The target is the toxin RelG.

Target sequence: MTYKLSISRKAQKQLAKLPANDYKKVKQTILDLADEPRPAGSKKLKGRNGWRVRQGDYRIIYDIEDDVLVVTVLDAGHRKDIYKK

Starting nanobody, numbered sequentially along the chain: EVQLVESGGGVVQPGRSLRLSCAASGFPIGRVLTHWVRQAPGKGLEWIGNIDILGETDYNPSLKSLVTISRDDSTNTLYLQMNSLRAEDTAIYYCARDDPDDLDADDDLYWGKGTLVTVSS

A model of the two together, with the target as the first chain:
């Protein structure tokens, strides 16, 4: 089952700032969500809607809409920065 | 240094097609959201569309049937294909990219210099 990926403008800007090797790994983790939106190690967030997966020191925050088969990536940032608001 | 250089503009007859190019340097074109925008003489900026890092395009609904945005990551080049050109398509055409350092409310763009397209018989 393949989901359609969408990526927010904010998340695209966050990805653009990553070092090249980290960018490749984080982008691949995002792309893999299309085939499995709840991979091993994913976590439903507490206190907000959405899900989180990890890639190294980076966290990817995303929503899953199973009824329309859409995954929307909302944030992608370093773990020390991703929880600031 | 980040640069965006548009080319392919010129004088073209109504009804013809034209492809504009935007050569990017200093960053990989497929790594940031990039846009085409135009400004007709005496008018404001009109957003044409964009292409995201996944290769997905989004278009101004009023232009959707007339334009196609594509990207070639291997040549670091953004394209705008325009069909069935009309006099009202006369404008300076700009490519632009998002500024990744501005994550919050105000999205500044990094703009190219523009290329003039004149649709005239």
């Amino acid at each position: 089952m393949t989901y359609k990926l969408s990526i927010s403008r904010k998340a695209q800007k966050q990805l653009a700032k990553l070092p090249a090797n980290d960018y490749k790994k984080v982008k691949q983790t995002i792309l893999d969500l299309a085939d499995e939106p709840r991979p091993a190690g994913s976590k439903k967030l507490k206190g907000r809607n959405g899900w989180r997966v990890r890639q190294g020191d980076y966290r990817i925050i995303y929503d899953i809409e199973d009824d329309v088969l859409v995954v929307t990536v909302l944030d992608a940032g370093h773990r020390k920065d991703i929880y600031k608001k | 240094e980040v640069q965006l250089v548009e080319s392919g503009g010129g004088v073209v007859q109504p009804g013809r097609s034209l492809r504009l190019s935007c050569a990017a340097s200093g960053f990989p074109i497929g790594r940031v959201l990039t846009h085409w925008v135009r400004q007709a003489p005496g008018k404001g900026l009109e957003w044409i569309g964009n292409i995201d890092i996944l290769g997905e395009t989004d278009y101004n609904p009023s232009l959707k049937s007339l334009v196609t945005i594509s990207r070639d990551d291997s040549t670091n080049t953004l394209y705008l294909q325009m069909n069935s050109l009309r006099a009202e398509d006369t404008a300076i055409y700009y490519c632009a990219r998002d500024d990744p350092d501005d994550l919050d409310a105000d999205d500044d763009l990094y703009w190219g210099k523009g290329t003039l397209v004149t649709v005239s018989s």

The structures and outcomes described here are all computed rather than measured, with each variant judged at its predicted interface.

## Trial 1: D101E

With D101E in place, predicted binding stays about level. Asp101, in the binder's CDR3, only grazes target Lys17, and glutamate does the same. The charge is conserved and the extra methylene reaches nothing new, so the starting design remains the parent sequence.

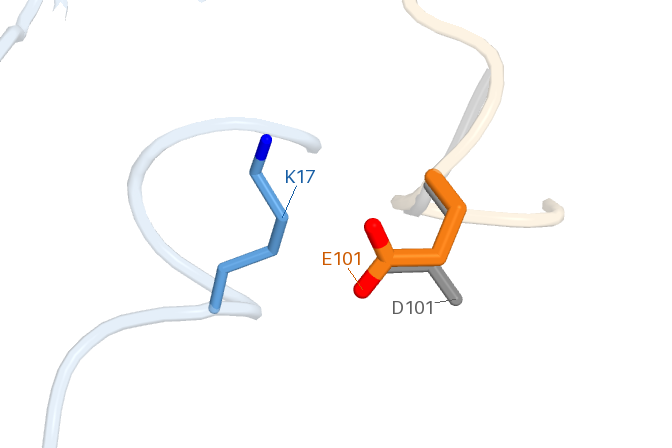
D101E beside target Lys17, with the old side chain in gray, the new one in orange and the target in blue. Each close-up shows one of several predicted models, with close polar atoms joined by dashes; only those that persist from model to model count as bonds in the text.

## Trial 2: R31E

If R31E is tested, it should come out behind the parent sequence. Arg31 in CDR1 lies against target Tyr23 and hydrogen-bonds to the backbone of target Leu18, whereas the glutamate variant cannot be placed reliably. A carboxylate is probably a poor neighbour for an aromatic ring and a backbone carbonyl.

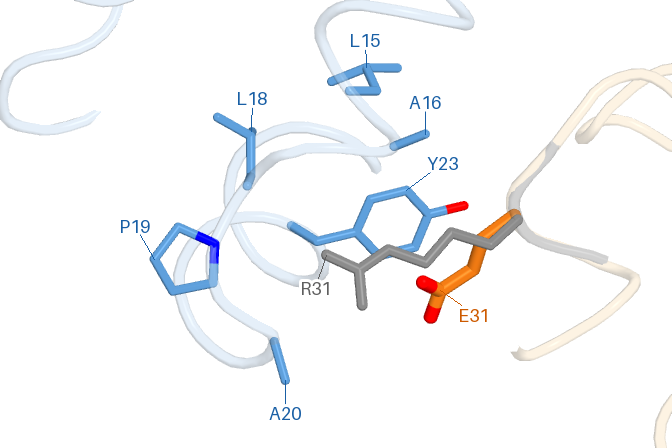
R31E laid onto the parent's pose, near target Ala16, Leu18 and Tyr23.

## Trial 3: L54F

L54F is likely a setback. Leu54 in CDR2 rests on target strand residues Leu5 and Ile7, and with phenylalanine the docking becomes uncertain. Both side chains are hydrophobic, so the trouble is presumably the size and flatness of the ring.

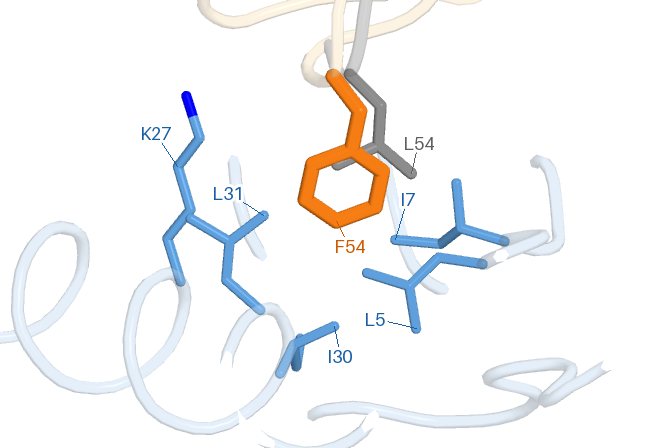
L54F with target Leu5, Ile7, Lys27, Ile30 and Leu31.

## Trial 4: H35F

With H35F in place, modelled binding hardly moves. Histidine and phenylalanine at this CDR1 position both just brush target Arg9. Binder Asp98 picks up a salt bridge to target Lys13, but with no net benefit, and His35 stays.

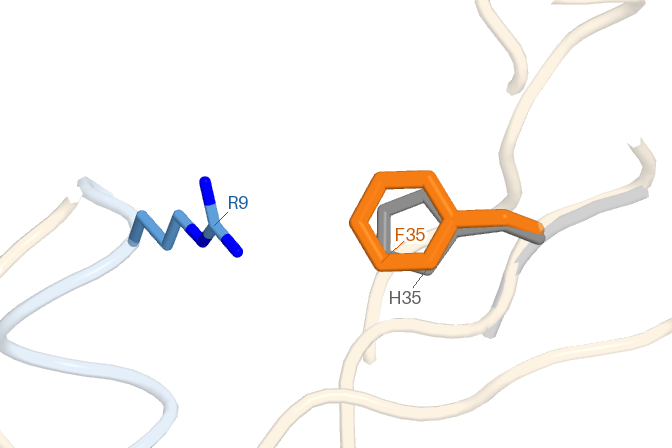
H35F beside target Arg9.

## Trial 5: L103F

If L103F is tested, it should trail the parent sequence. Leu103 in CDR3 leans on Lys13 and Gln14 of the target helix, while the mutant has no well-defined placement. A branched aliphatic side chain may follow that surface better than a rigid ring.

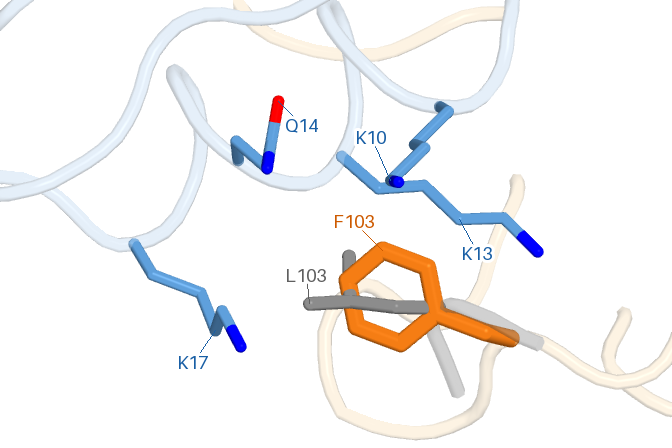
L103F with target Lys10, Lys13, Gln14 and Lys17.

## Trial 6: E56N

E56N is likely an improvement. Glu56 in CDR2 makes only glancing contact with target Lys4, but Asn56 hydrogen-bonds to the backbone of target Leu5. An amide can donate as well as accept hydrogen bonds, which plausibly suits an exposed strand. This variant becomes the parent sequence.

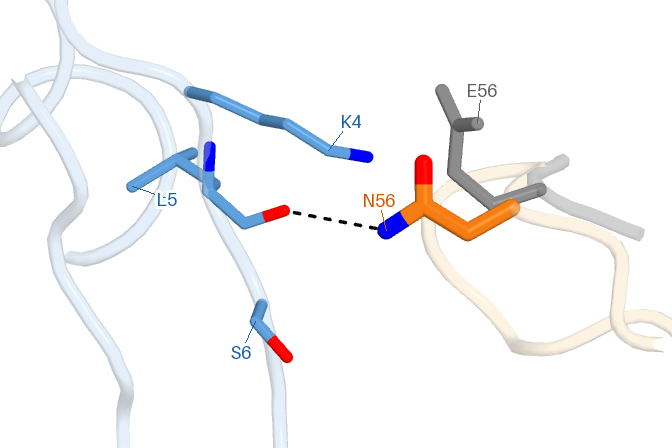
E56N alongside target Lys4, Leu5 and Ser6.

## Trial 7: D101Y

With D101Y in place, predicted binding falls sharply. Binder Asp101 scarcely reaches target Lys17, yet tyrosine leaves the whole complex uncertain, which so slight a contact does not explain. Since glutamate is tolerated, either the lost charge or the added bulk could be responsible.

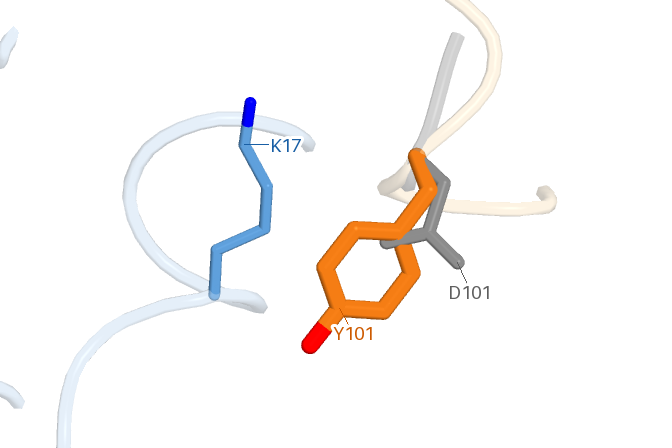
D101Y beside target Lys17.

## Trial 8: N56Y/D104I

If N56Y/D104I is tested, it should come out behind the parent sequence. Binder Asn56 supplies the hydrogen bond to target Leu5, while Asp104 in CDR3 has no consistent partner. The double mutant does not dock convincingly. Losing the amide may hurt, as may losing an acid near a basic target, but the two effects cannot be separated.

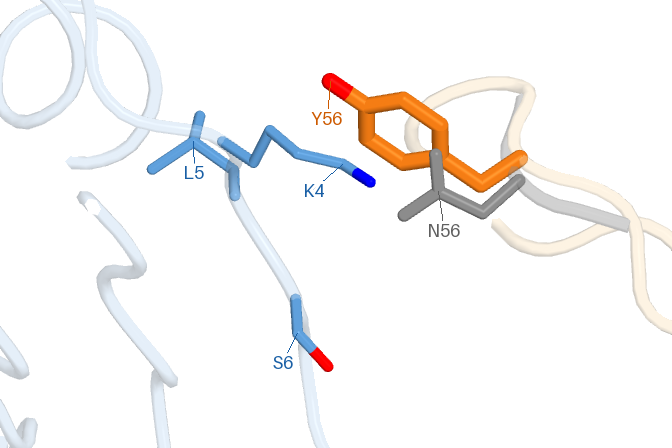
N56Y alongside target Lys4, Leu5 and Ser6.

## Trial 9: I53L

I53L is likely a major setback. Ile53 in CDR2 nestles against target Ile7 and Gln12, and its backbone hydrogen-bonds to that glutamine. Leucine merely moves the branch one carbon outward, yet no dependable pose remains, which suggests a site with strict demands on shape.

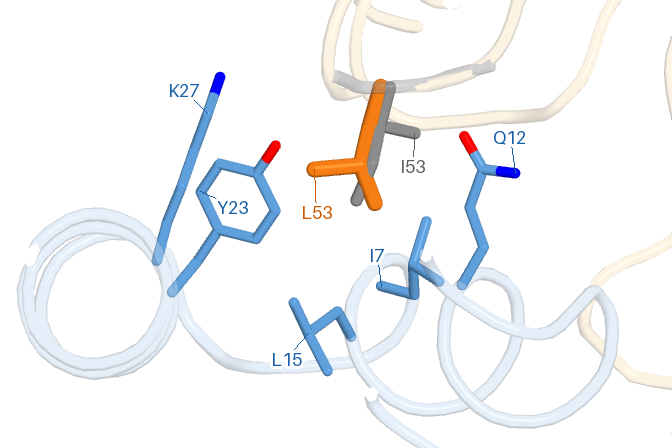
I53L among target Ile7, Gln12, Leu15, Tyr23 and Lys27.

## Trial 10: D99Y

With D99Y in place, computed binding drops steeply. Asp99 in CDR3 has only marginal contact with target Lys13, and the tyrosine variant finds no clear orientation. The contacts offer little explanation, though a large ring might disturb the loop between binder Asp98 and Pro100, both of which engage the target.

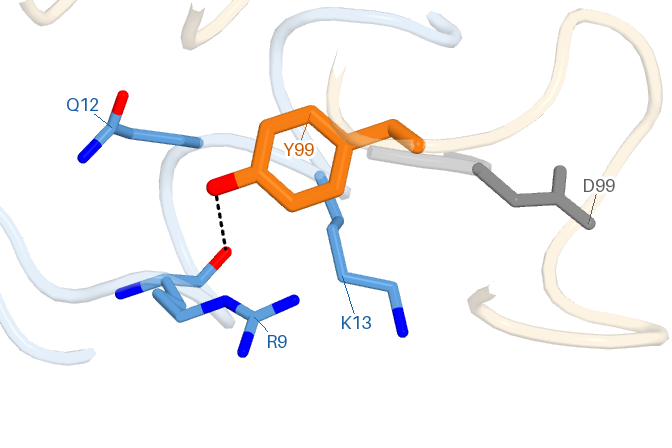
D99Y with target Arg9, Gln12 and Lys13.

## Trial 11: I53W

If I53W is tested, it should land far behind the parent sequence. The fit of binder Ile53 against target Ile7 and Gln12 gives way to a poorly defined complex. A site that disfavors even leucine probably cannot accommodate an indole.

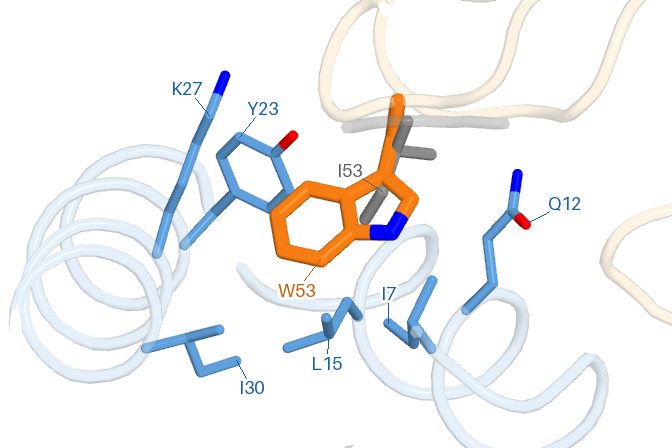
I53W among target Ile7, Gln12, Leu15, Tyr23 and Lys27.

## Trial 12: R31L

R31L is likely a wash. The binder gives up arginine's hydrogen bond to target Leu18, while the new leucine settles against target Ala16 and Tyr23 and bonds to the tyrosine through its backbone. The backbone of binder Leu33 also gains a hydrogen bond to target Gln12. The exchange appears even, and the parent sequence keeps Arg31.

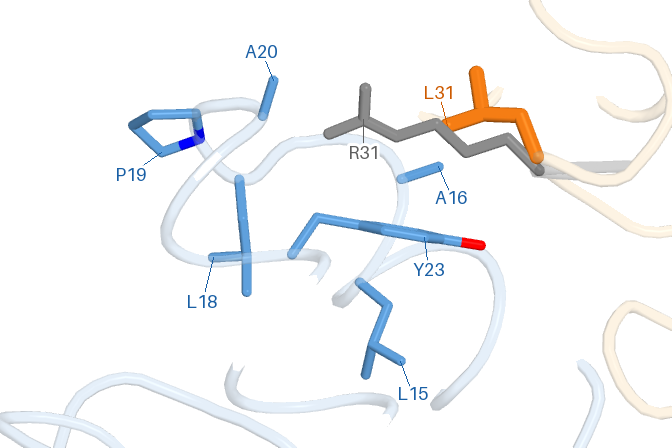
R31L near target Ala16, Leu18 and Tyr23.

## Trial 13: R31M/V32I

With R31M/V32I in place, predicted binding rises substantially. In CDR1, Met31 trades the bond to target Leu18 for contact with target Ala16 and Tyr23, including a hydrogen bond from its own backbone to the tyrosine. Where binder Val32 only skims target Gln12 and Ala16, Ile32 presses against Lys13 and Ala16 on that helix. Binder Leu33 gains the backbone bond to target Gln12, and binder Asp106 now meets target Arg9.

Leucine makes similar contacts at position 31 without a net gain, which hints that the extra carbon at 32 matters, but neither mutation is tested alone. Both are carried forward.

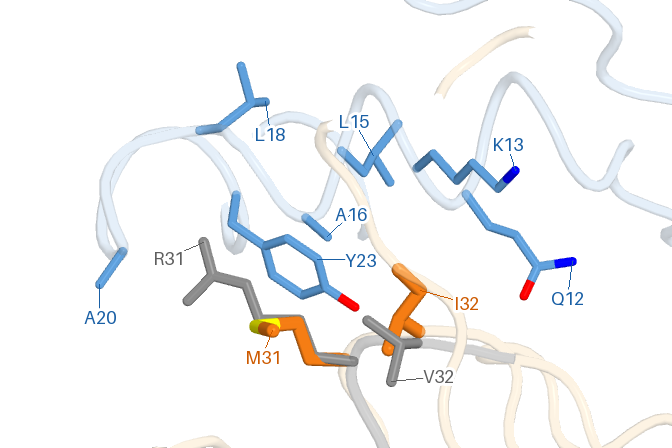
R31M/V32I with target Gln12, Lys13, Ala16, Leu18 and Tyr23.

## Trial 14: I32F

If I32F is tested, it should fall behind the new parent sequence. Phenylalanine keeps the contact with target Ala16 but loses that with Lys13. The backbone hydrogen bonds of binder Met31 and Leu33 disappear, as does the packing of binder Asp98 against target Arg9. The ring seems to push its neighbours out of position.

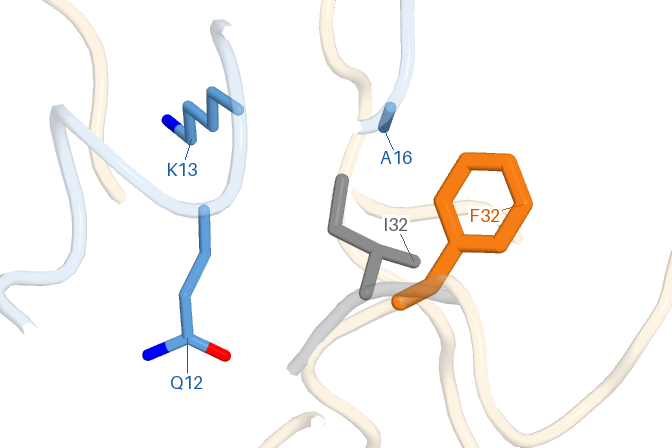
I32F with target Gln12, Lys13 and Ala16.

## Trial 15: D98E

D98E is likely a serious setback. Asp98 in CDR3 lies against target Arg9 and Lys13 and forms a salt bridge with the arginine. Glutamate pairs with both, but no longer packs against Arg9, and hydrogen bonds vanish between binder His35 and target Arg9 and between the backbone of binder Ala105 and target Lys13. The longer acid apparently gains its ion pair at the expense of the surrounding network.

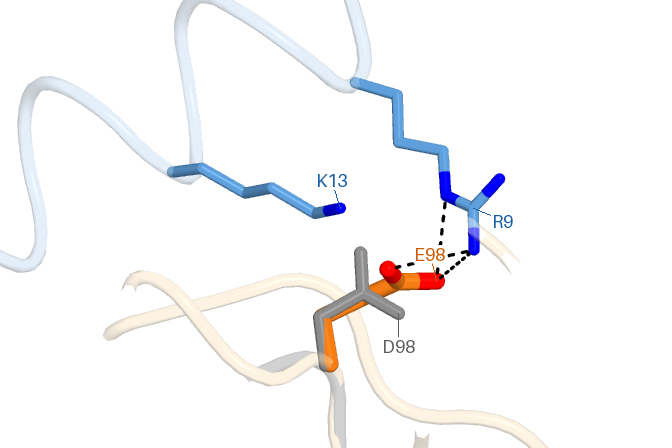
D98E with target Arg9 and Lys13.

## Trial 16: N56E/P100V

With N56E/P100V in place, expected binding falls a long way. In the parent sequence, Asn56 bonds to the backbone of target Leu5, and Pro100 in CDR3 sits against target Lys13, Ala16 and Lys17. The double mutant yields no trustworthy arrangement. Undoing trial 6 probably costs something, and valine lacks the ring that restrains the loop, but each mutation's share is unknown.

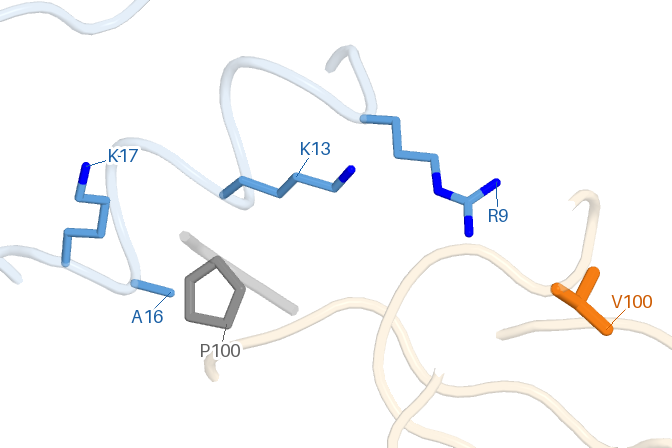
P100V laid onto the parent's pose, with target Arg9, Lys13, Ala16 and Lys17.

## Trial 17: I32A

If I32A is tested, it should come out far behind the parent sequence. Binder Ile32 spans target Lys13 and Ala16, and with alanine the binding mode is unresolved. A lone methyl group is presumably too short to reach across that face of the helix.

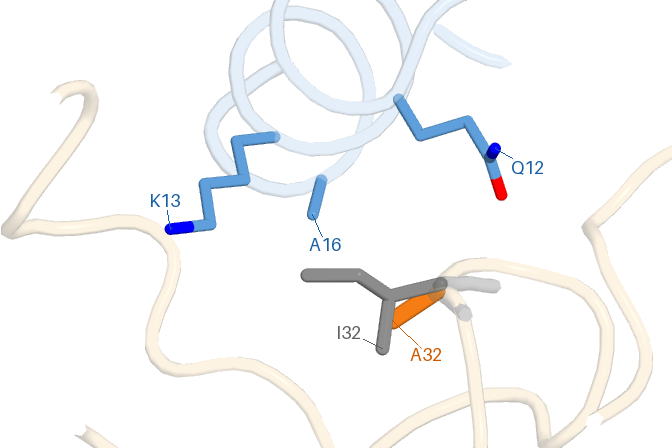
I32A with target Gln12, Lys13 and Ala16.

## Trial 18: D99N

D99N is likely an improvement. Binder Asn99, like the aspartate, only grazes target Lys13, so direct contacts do not account for the gain. Removing a charge while keeping the size, as tyrosine does not, may ease repulsion within the very acidic CDR3. Asn99 joins the parent sequence.

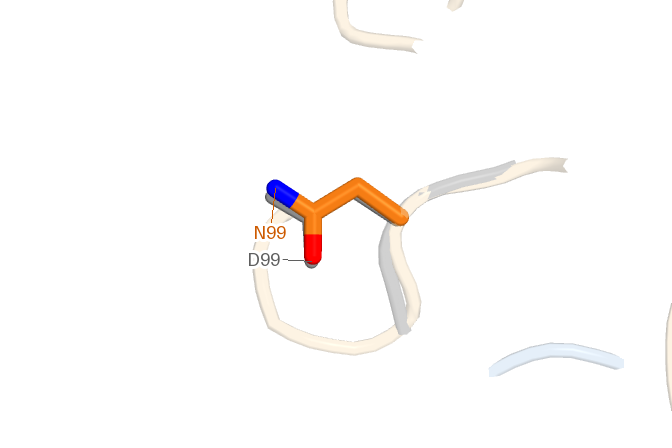
D99N, with no target residue close enough to be drawn.

## Trial 19: D52S

With D52S in place, predicted binding falls sharply. Asp52 in CDR2 touches target Ile7 and Gln12 only lightly, yet the serine variant cannot be positioned with confidence. Those contacts are too slight to explain it, and the aspartate may instead hold the loop that presents binder Ile53 and Leu54. Asp52 stays.

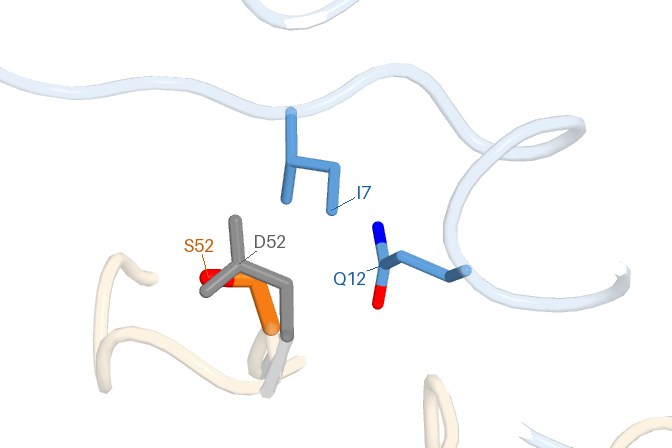
D52S laid onto the parent's pose, near target Ile7 and Gln12.

## The resulting design

The best design carries R31M/V32I/E56N/D99N. Its interface is confidently modelled, and it is predicted to bind far better than the starting nanobody.

Final sequence: EVQLVESGGGVVQPGRSLRLSCAASGFPIGMILTHWVRQAPGKGLEWIGNIDILGNTDYNPSLKSLVTISRDDSTNTLYLQMNSLRAEDTAIYYCARDNPDDLDADDDLYWGKGTLVTVSS

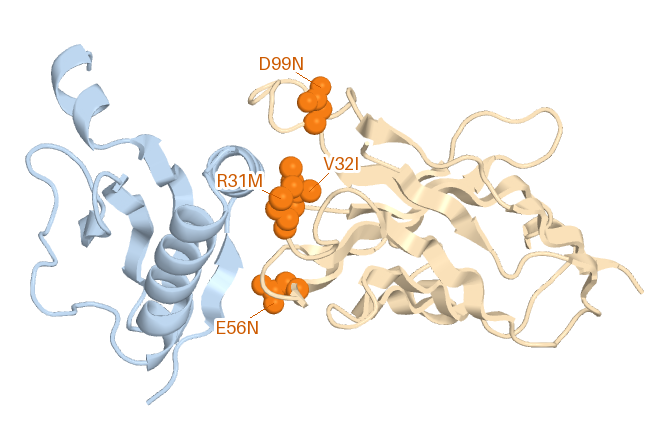
The whole final complex, with the target in pale blue, the binder in pale orange and the R31M/V32I/E56N/D99N side chains as orange spheres.

## What RelG wants from a binder

The predictions favor closely fitted, non-aromatic hydrophobic side chains. In CDR2, Ile53 and Leu54 cover the target strand around Leu5 and Ile7, with the small amide of binder Asn56 bonding to its backbone. In CDR1, Met31 and Ile32 together cover target Lys13, Ala16 and Tyr23, and position 32 does best at intermediate size. In CDR3, Pro100 and Leu103 lie along the target helix from Lys13 to Lys17.

Target Arg9 and Lys13 call for well-placed acids, supplied by binder Asp98 and Asp106 and supported by hydrogen bonds from His35 and the CDR3 backbone. Geometry seems to count for more than total charge, since the shorter acid is preferred at binder position 98 and neutral asparagine at 99. The models also favor keeping binder Asp52 and an acid at 101, despite their slight contacts.

The changes to avoid in the binder are aromatic rings at 32, 53, 54, 99, 101 and 103, glutamate at 31 or 98, alanine at 32, serine at 52, and even the seemingly conservative leucine at 53.